Engineer: This site on a DUF1488 domain-containing protein from Bosea mixes greasy side chains with charged and polar ones, across helices and loops. How does a nanobody cover the first kind without burying the second unpartnered?

The target: MRLAMAFVFDAHTAPDLANWRQGVRFCMVDGTRRATCLIGTSTLRELGPDELESDKQCLAQFYLHCGVIASAAARLLGAGVSEGNSIVQVMLANLL

The starting nanobody: EVQLVESGGGLVQAGGSLRLSCVASGITSSSPAAAWYRQPPGNERDWVATIFRGGPYSADSVKGRFTVSRDNAKNTLYLQMNSLEPEDTATYYCWDLRKRIWGQGTLVTVSS

A model of the two together, with the target as the first chain:
């Protein structure tokens, strides 16, 4: 078994709304590799009691829970879920 | 019908501690995801802390002072509140993420 660097949230690439995918797109890095991840608006809504009616609310919800979202993304990437030309999607089941 | 009941609120001096409890009644299964929110007087409800299967996490404003935990055998969620400040004065609610239900709240008043 080799010692591998874990993926972490890339604070230098701002998350943004993914027009096509109805969610927040964000970047994870492990030193030399980069991965694009997505968390859907429906999954973000499930994390709290409020409706997410605007882009600002969706981004705020993402930042509020960013630590747990990034941890789930890191686990998916560490398990070998594709990161090349594919977007890694964080689903509600990955958070629970 | 499932209900959540908070308890443990009250009046406490700044710097003091309280432990809040949230008990699920009328339900057989435990929830792996639950949260505490608070509503200060005259303000909107704010997120305080959440516990998932992977452990607890909390808002920056309470990090290091408040700890959420759960006793699944008792269907009880706890919020340990230390180093209380007057700004922590609020009605505290528990929220079951999966069932999407609120408790009725317990008032915490922190005097200076």
């Amino acid at each position: 078994m080799r010692l591998a660097m874990a993926f972490v949230f890339d604070a230098h690439t701002a998350p943004d709304l993914a027009n096509w995918r109805q969610g927040v797109r964000f970047c994870m890095v492990d030193g030399t590799r980069r991965a694009t991840c997505l968390i859907g608006t429906s999954t973000l809504r499930e994390l709290g009691p409020d409706e997410l009616e605007s882009d600002k609310q969706c981004l705020a919800q993402f930042y509020l829970h960013c630590g747990v979202i990034a941890s789930a993304a890191a686990r998916l990437l560490g398990a070998g879920v594709s990161e090349g030309n594919s977007i890694v999607q964080v689903m509600l089941a990955n958070l629970l | 019908e499932v209900q959540l009941v908070e308890s443990g609120g009250g009046l406490v001096q700044a710097g003091g501690s309280l432990r809040l409890s949230c008990v699920a009644s009328g339900i057989t299964s435990s929830s792996p995801a639950a949260a505490w929110y608070r509503q200060p007087p005259g303000n909107e409800r704010d997120w305080v802390a959440t516990i998932f299967r992977g452990g607890p996490y909390s808002a920056d404003s309470v990090k290091g002072r408040f700890t959420v935990s759960r006793d699944n055998a008792k269907n009880t969620l706890y919020l340990q509140m230390n180093s209380l400040e007057p700004e922590d004065t609020a009605t505290y609610y528990c929220w079951d993420l999966r069932k999407r239900i609120w408790g009725q709240g317990t008032l915490v008043t922190v005097s200076s």

Analyst: All structures and outcomes here come from computation, with no assay behind them. Numbering runs sequentially along each chain, not by an antibody scheme.

Initially, the binder's framework Trp47 rests on target Leu64 and His65, while its Tyr37, Trp95 and Trp102 gather at target Pro49. In CDR2, Phe52 and Tyr57 meet target Val68. In CDR3, Arg100 forms a salt bridge with target Glu46.

Engineer: Does G54S+L97V make the binder less sticky?

Analyst: No, it is predicted to be far stickier, and becomes the best design so far. In CDR3, Leu97 lay against target Leu47, whereas the smaller valine meets target Leu96. In CDR2, Gly54 had no steady contact, and serine only grazes target Val68 and Ser71. Binder Arg53 gains a backbone hydrogen bond with target Leu95, and binder Tyr57 trades target His65 for Gly67. The loops may settle better, but neither change can take the credit alone.

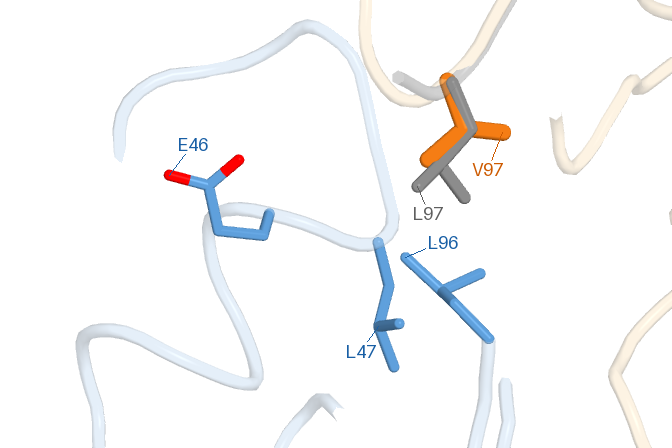
L97V beside target Glu46, Leu47 and Leu96, with the old side chain gray, the new one orange and target residues blue. Only one of the repeated predictions is pictured each time, with dashes for its possible hydrogen bonds; some don't hold up in repeat predictions, and the text doesn't count them.

Engineer: Suppose we add S31G+F52Y. Is that an upgrade?

Analyst: No, a large predicted downgrade, with no reliable pose. Binder Phe52 sat against target Val68, Leu95 and Leu96, while Ser31 in CDR1 had no steady contact. Glycine might loosen its loop, or tyrosine's hydroxyl might fit poorly in this setting; the pairing leaves that open.

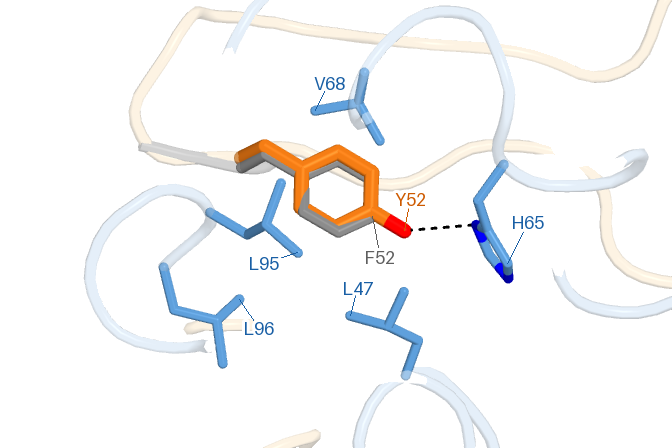
F52Y with target Leu47, His65, Val68, Leu95 and Leu96.

Engineer: Does F52Y+W95S bind less well than the best design so far?

Analyst: Yes, far less well in prediction, and again no dependable pose emerges. Binder Trp95 in CDR3 covered target Leu47, Gly48 and Pro49. Serine cannot replace that broad ring, a plausible cost, although position 52 changes too.

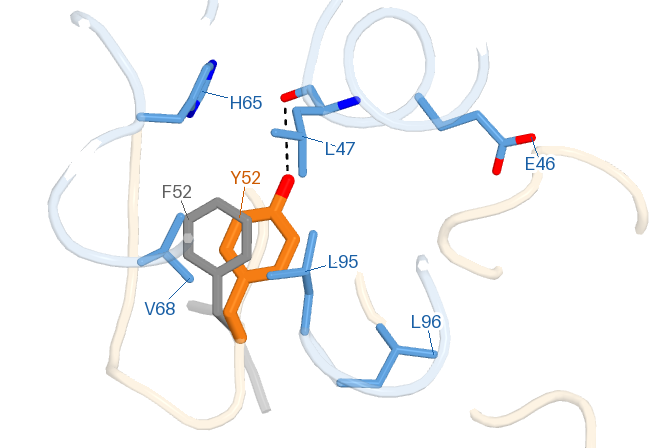
F52Y amid target Glu46, Leu47, His65, Val68, Leu95 and Leu96.

Engineer: With F52L+R100K, does the binder lose stickiness?

Analyst: Yes, it is expected to be much less sticky, and its placement is uncertain. Besides its salt bridge, binder Arg100 hydrogen-bonded to the backbone of target Glu46 and Gly48. Lysine keeps the charge with fewer donors, and leucine removes the ring at 52. Either could matter.

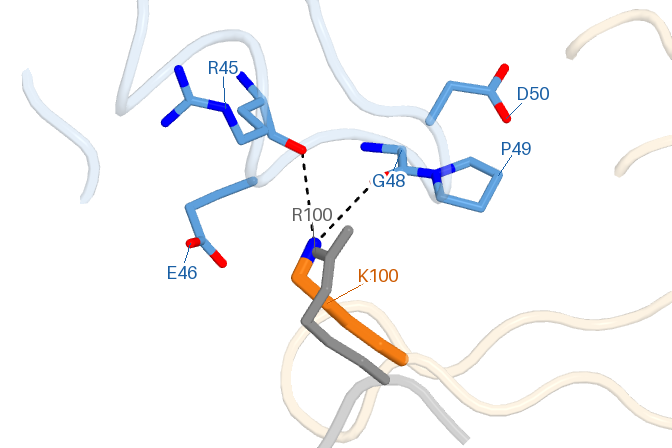
R100K near target Arg45, Glu46, Gly48, Pro49 and Asp50.

Engineer: Would swapping in A33N+R100W be an upgrade?

Analyst: No, a steep computed downgrade, without a trustworthy pose. Ala33 in CDR1 touched target Leu96, so asparagine brings a polar group to a greasy spot. Tryptophan at 100 cannot supply the charge that paired with target Glu46. Both are reasonable suspects.

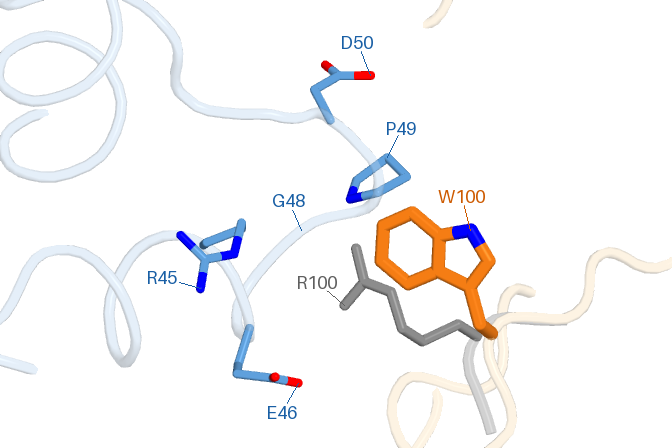
R100W, laid onto the earlier design's pose, with target Arg45, Glu46, Gly48, Pro49 and Asp50.

Engineer: Does the R53M+Y57R variant bind less well?

Analyst: Yes, its predicted binding is far weaker. At 53 in CDR2, methionine keeps the backbone bond to target Leu95 and lies along Asn94 to Leu96, but loses arginine's hydrogen bond to the target's Ala93 backbone. Binder Tyr57 covered target Gly67 and Val68 and hydrogen-bonded to Ser71; arginine only skims Gly67 and Val68. A flexible, charged chain probably substitutes poorly for that ring.

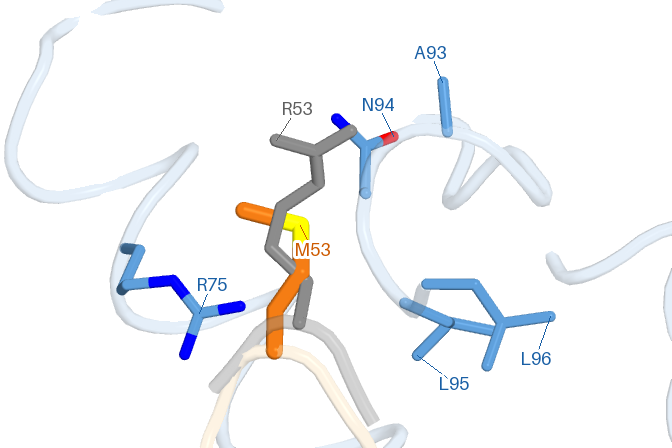
R53M beside target Arg75, Ala93, Asn94, Leu95 and Leu96.

Engineer: Is the binder less sticky with Y57D+V97F?

Analyst: Yes, less sticky by prediction. Aspartate at 57 keeps the bond to target Ser71 but gives up the packing. Phenylalanine at 97 meets target Leu47 and Val68 instead of Leu96, and the pose shifts. Binder Tyr37 leaves target Pro49 for His65, and binder Trp47 loses target Leu64 and His65. The added bulk may displace the framework.

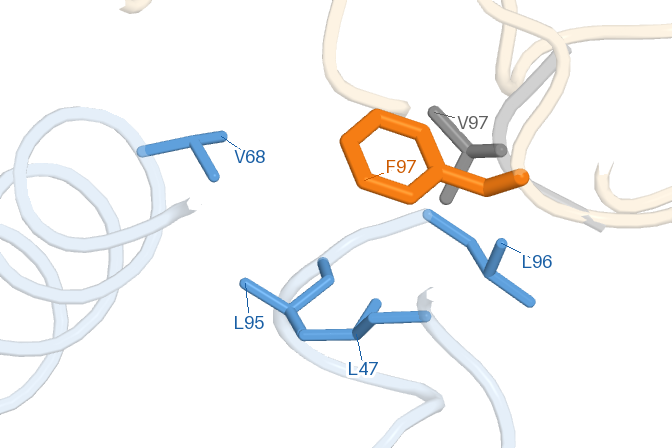
V97F with target Leu47, Val68, Leu95 and Leu96, the old binder laid onto the new pose.

Engineer: Suppose someone puts in F52W+R100L. An upgrade?

Analyst: No, a major downgrade as modelled, in a different pose. Tryptophan at 52 now touches target Glu46, Leu47, Leu92 and Leu96. Leucine at 100 ends up on target Val68, with arginine's salt bridge and hydrogen bonds gone. New greasy contacts apparently don't compensate for the original arrangement.

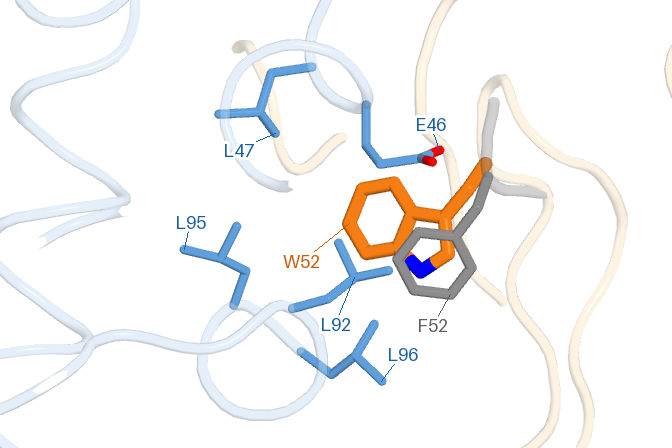
F52W with target Glu46, Leu47, Leu92, Leu95 and Leu96, the old binder laid onto the new pose.

Engineer: Does S54N+R98S bind less well than the best design so far?

Analyst: Yes, it is predicted to bind less well. Asparagine at 54 reaches further than serine, hydrogen-bonding to target Ser71 and touching Arg75. But Arg98 in CDR3 leaned on target Leu96, which serine hardly reaches. Binder Phe52 trades target Leu95 for Leu47, and binder Arg53 loses its backbone bond to Leu95. Those losses may outweigh the new bond.

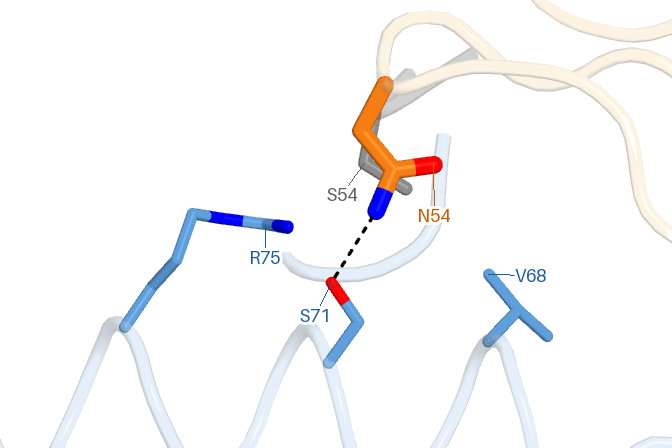
S54N near target Val68, Ser71 and Arg75.

Engineer: Does A34M+F52Y leave the binder less sticky?

Analyst: No, it is computed to be stickier, and becomes the best design so far. Tyrosine at 52 keeps target Val68 and Leu96 and exchanges Leu95 for Leu47. Position 34 in CDR1 has no steady target contact before or after. Binder Pro32 gains target Leu96, while Val97 loses it and Arg53 loses its packing there and its backbone bond to target Leu95.

The contacts don't clearly explain the gain; methionine might reshape the loop from within. F52Y also appeared in two losing rounds, so its companion change evidently matters.

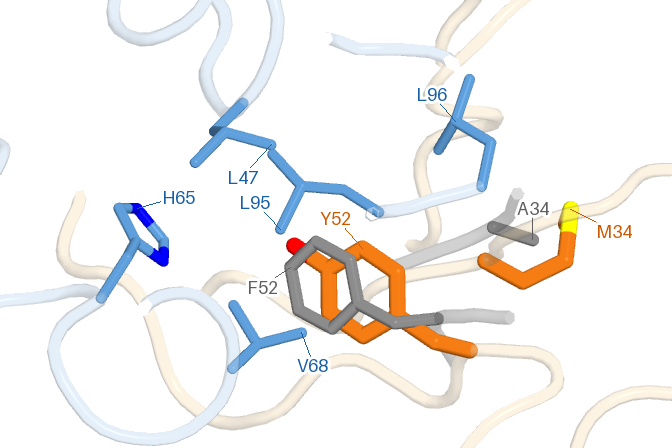
F52Y and A34M, with target Leu47, His65, Val68, Leu95 and Leu96.

Engineer: On that new background, would R53I+Y57I be an upgrade?

Analyst: No, a large predicted downgrade. Binder Arg53 now only brushed target Leu96, and isoleucine there makes no steady contact. Isoleucine at 57 meets target His65 instead of Gly67, Val68 and Ser71. Binder Tyr52 leaves target Leu47 and hydrogen-bonds to His65, which binder Trp47 no longer touches. Greasiness alone seems not to replace the flat ring.

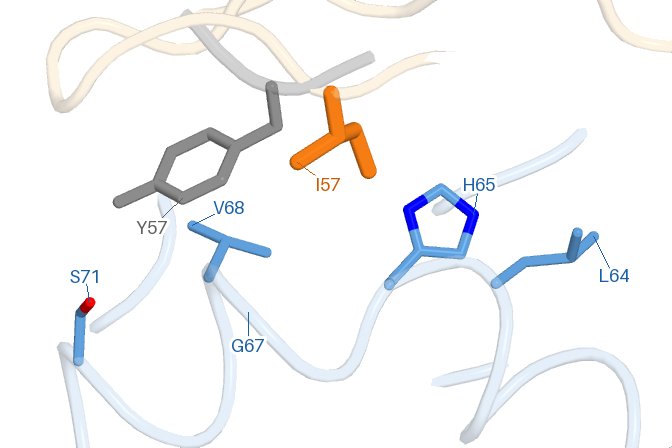
Y57I with target Leu64, His65, Gly67, Val68 and Ser71.

Engineer: Does the Y57F+R100L variant bind less well?

Analyst: Yes, far less well in the model. Phenylalanine at 57 still covers target Gly67 and Val68 but has no hydroxyl for Ser71. Leucine at 100 makes no steady contact, so the salt bridge to target Glu46 disappears, though binder Lys99 picks up the target's Gly48 backbone. With that packing retained, the lost polar bonds are the likely cost.

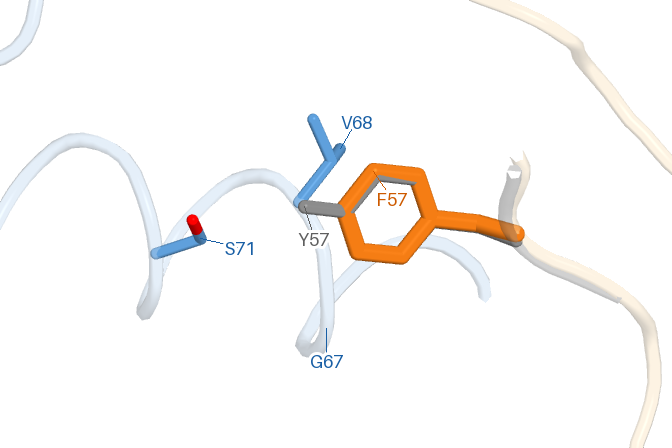
Y57F beside target Gly67, Val68 and Ser71.

Engineer: Does stickiness fall with Y52S+Y57F?

Analyst: Yes, it is predicted to fall sharply, and no convincing pose remains. Serine is probably too small to span target Leu47, Val68 and Leu96 as binder Tyr52 did. Position 57 also loses the hydroxyl that reached target Ser71.

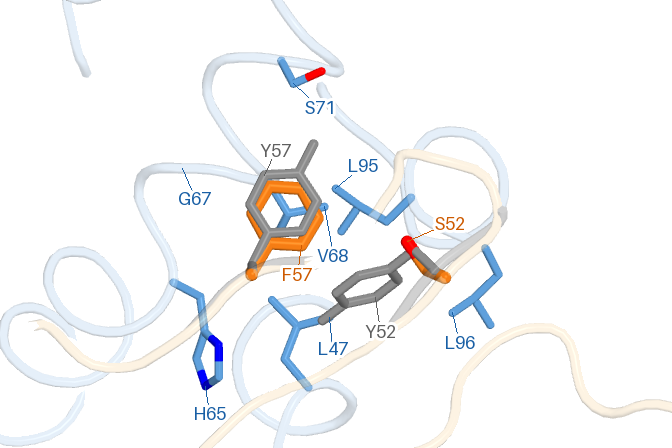
Y57F and Y52S, laid onto the earlier design's pose, with target Leu47, His65, Gly67, Val68, Ser71, Leu95 and Leu96.

Engineer: Suppose we swap in P32R+R53P. Would that be an upgrade?

Analyst: No, more of a wash in prediction, so it isn't kept. Pro32 in CDR1 sat on target Leu96, which arginine only grazes. Position 53 does the reverse, with proline settling against that leucine, and binder Val97 regains it too. One greasy contact may simply stand in for another.

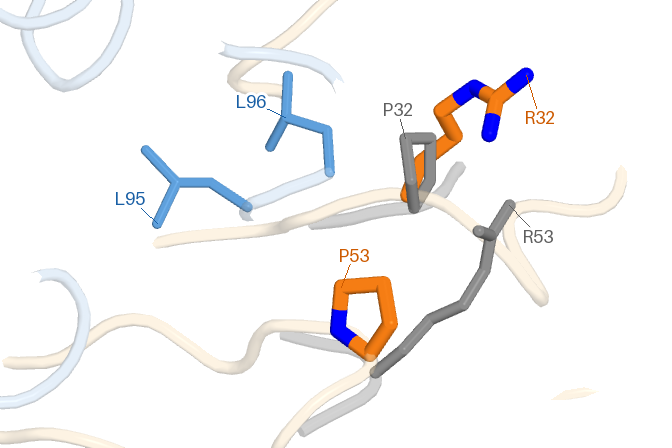
R53P and P32R near target Leu95 and Leu96.

Engineer: Does R53Y+Y57A bind less well than the best design so far?

Analyst: Yes, it is expected to bind far less well, with no reliable pose. Alanine at 57 lacks both the ring for target Gly67 and Val68 and the hydroxyl for Ser71. That looks costlier than losing binder Arg53's faint touch on target Leu96, although the bulky tyrosine could also interfere.

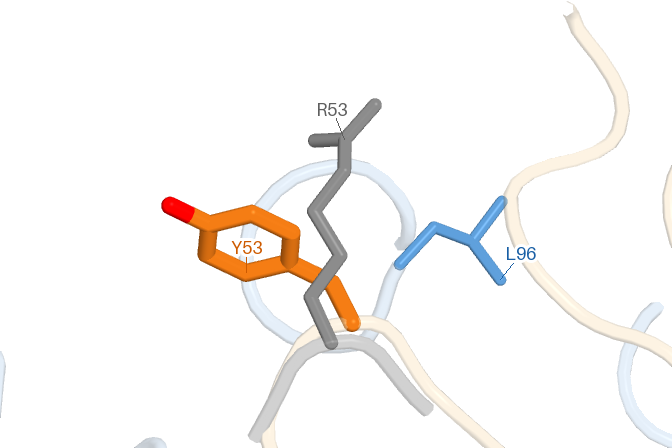
R53Y beside target Leu96.

Engineer: With R53P+R100K, does the binder become less sticky?

Analyst: No, it is modelled as about equally sticky, and isn't kept. Proline at 53 again rests on target Leu96. Lysine at 100 retains the salt bridge and backbone bond to target Glu46, losing the bond to Gly48. Charge thus seems more important than arginine itself, which points toward F52L in the earlier F52L+R100K loss, though the backgrounds differ.

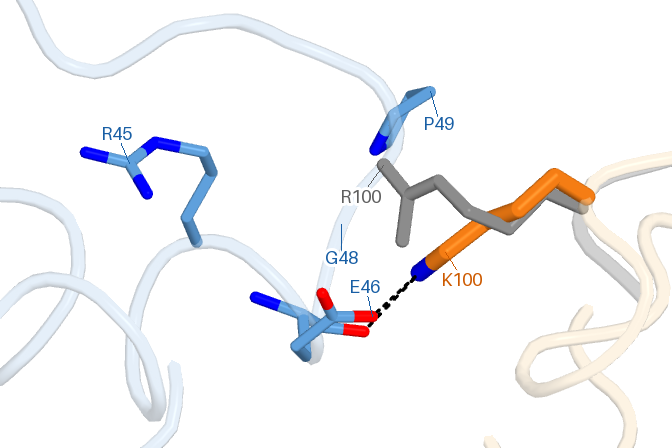
R100K with target Arg45, Glu46, Gly48 and Pro49.

Engineer: Which design is best overall?

Analyst: The one carrying A34M+F52Y+G54S+L97V. Its predicted binding is far better than the start's, with a confidently modelled interface.

Its sequence: EVQLVESGGGLVQAGGSLRLSCVASGITSSSPAMAWYRQPPGNERDWVATIYRSGPYSADSVKGRFTVSRDNAKNTLYLQMNSLEPEDTATYYCWDVRKRIWGQGTLVTVSS

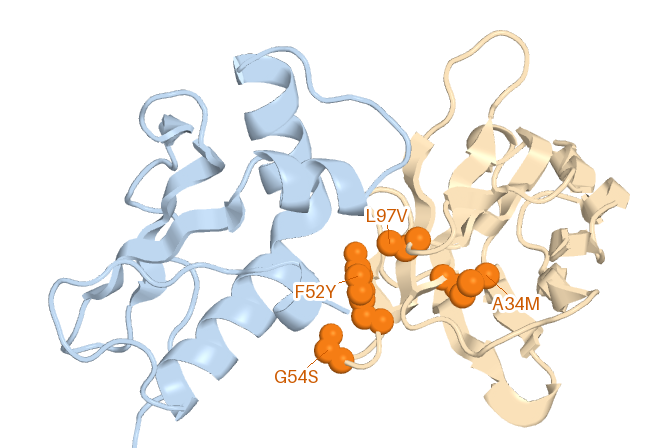
The whole final complex, with the target pale blue, the binder pale orange and side chains that differ from the start as orange spheres.

Engineer: So what does this target want from a binder?

Analyst: Changes came in pairs, so single-position lessons are inferences. The predictions favor a tyrosine or phenylalanine at binder 52 against target Val68 and Leu96, with tyrosine doing best alongside Met34. They favor tyrosine at 57, its ring over target Gly67 and Val68 and its hydroxyl on Ser71; every variant replacing it lost ground. Position 100 suits a positive charge, arginine or possibly lysine, facing target Glu46.

The favored designs also keep binder Trp95, Tyr37 and Trp102 around target Pro49, and binder Trp47 on target Leu64 and His65, though of these only Trp95 was varied. Compact, nonpolar side chains near target Leu96, such as proline at binder 32 or 53, fit as well.

The predictions argue against shrinking the rings at 52, 57 or 95, putting tryptophan at 52 or phenylalanine at 97, and trading the charge at 100 for a greasy side chain.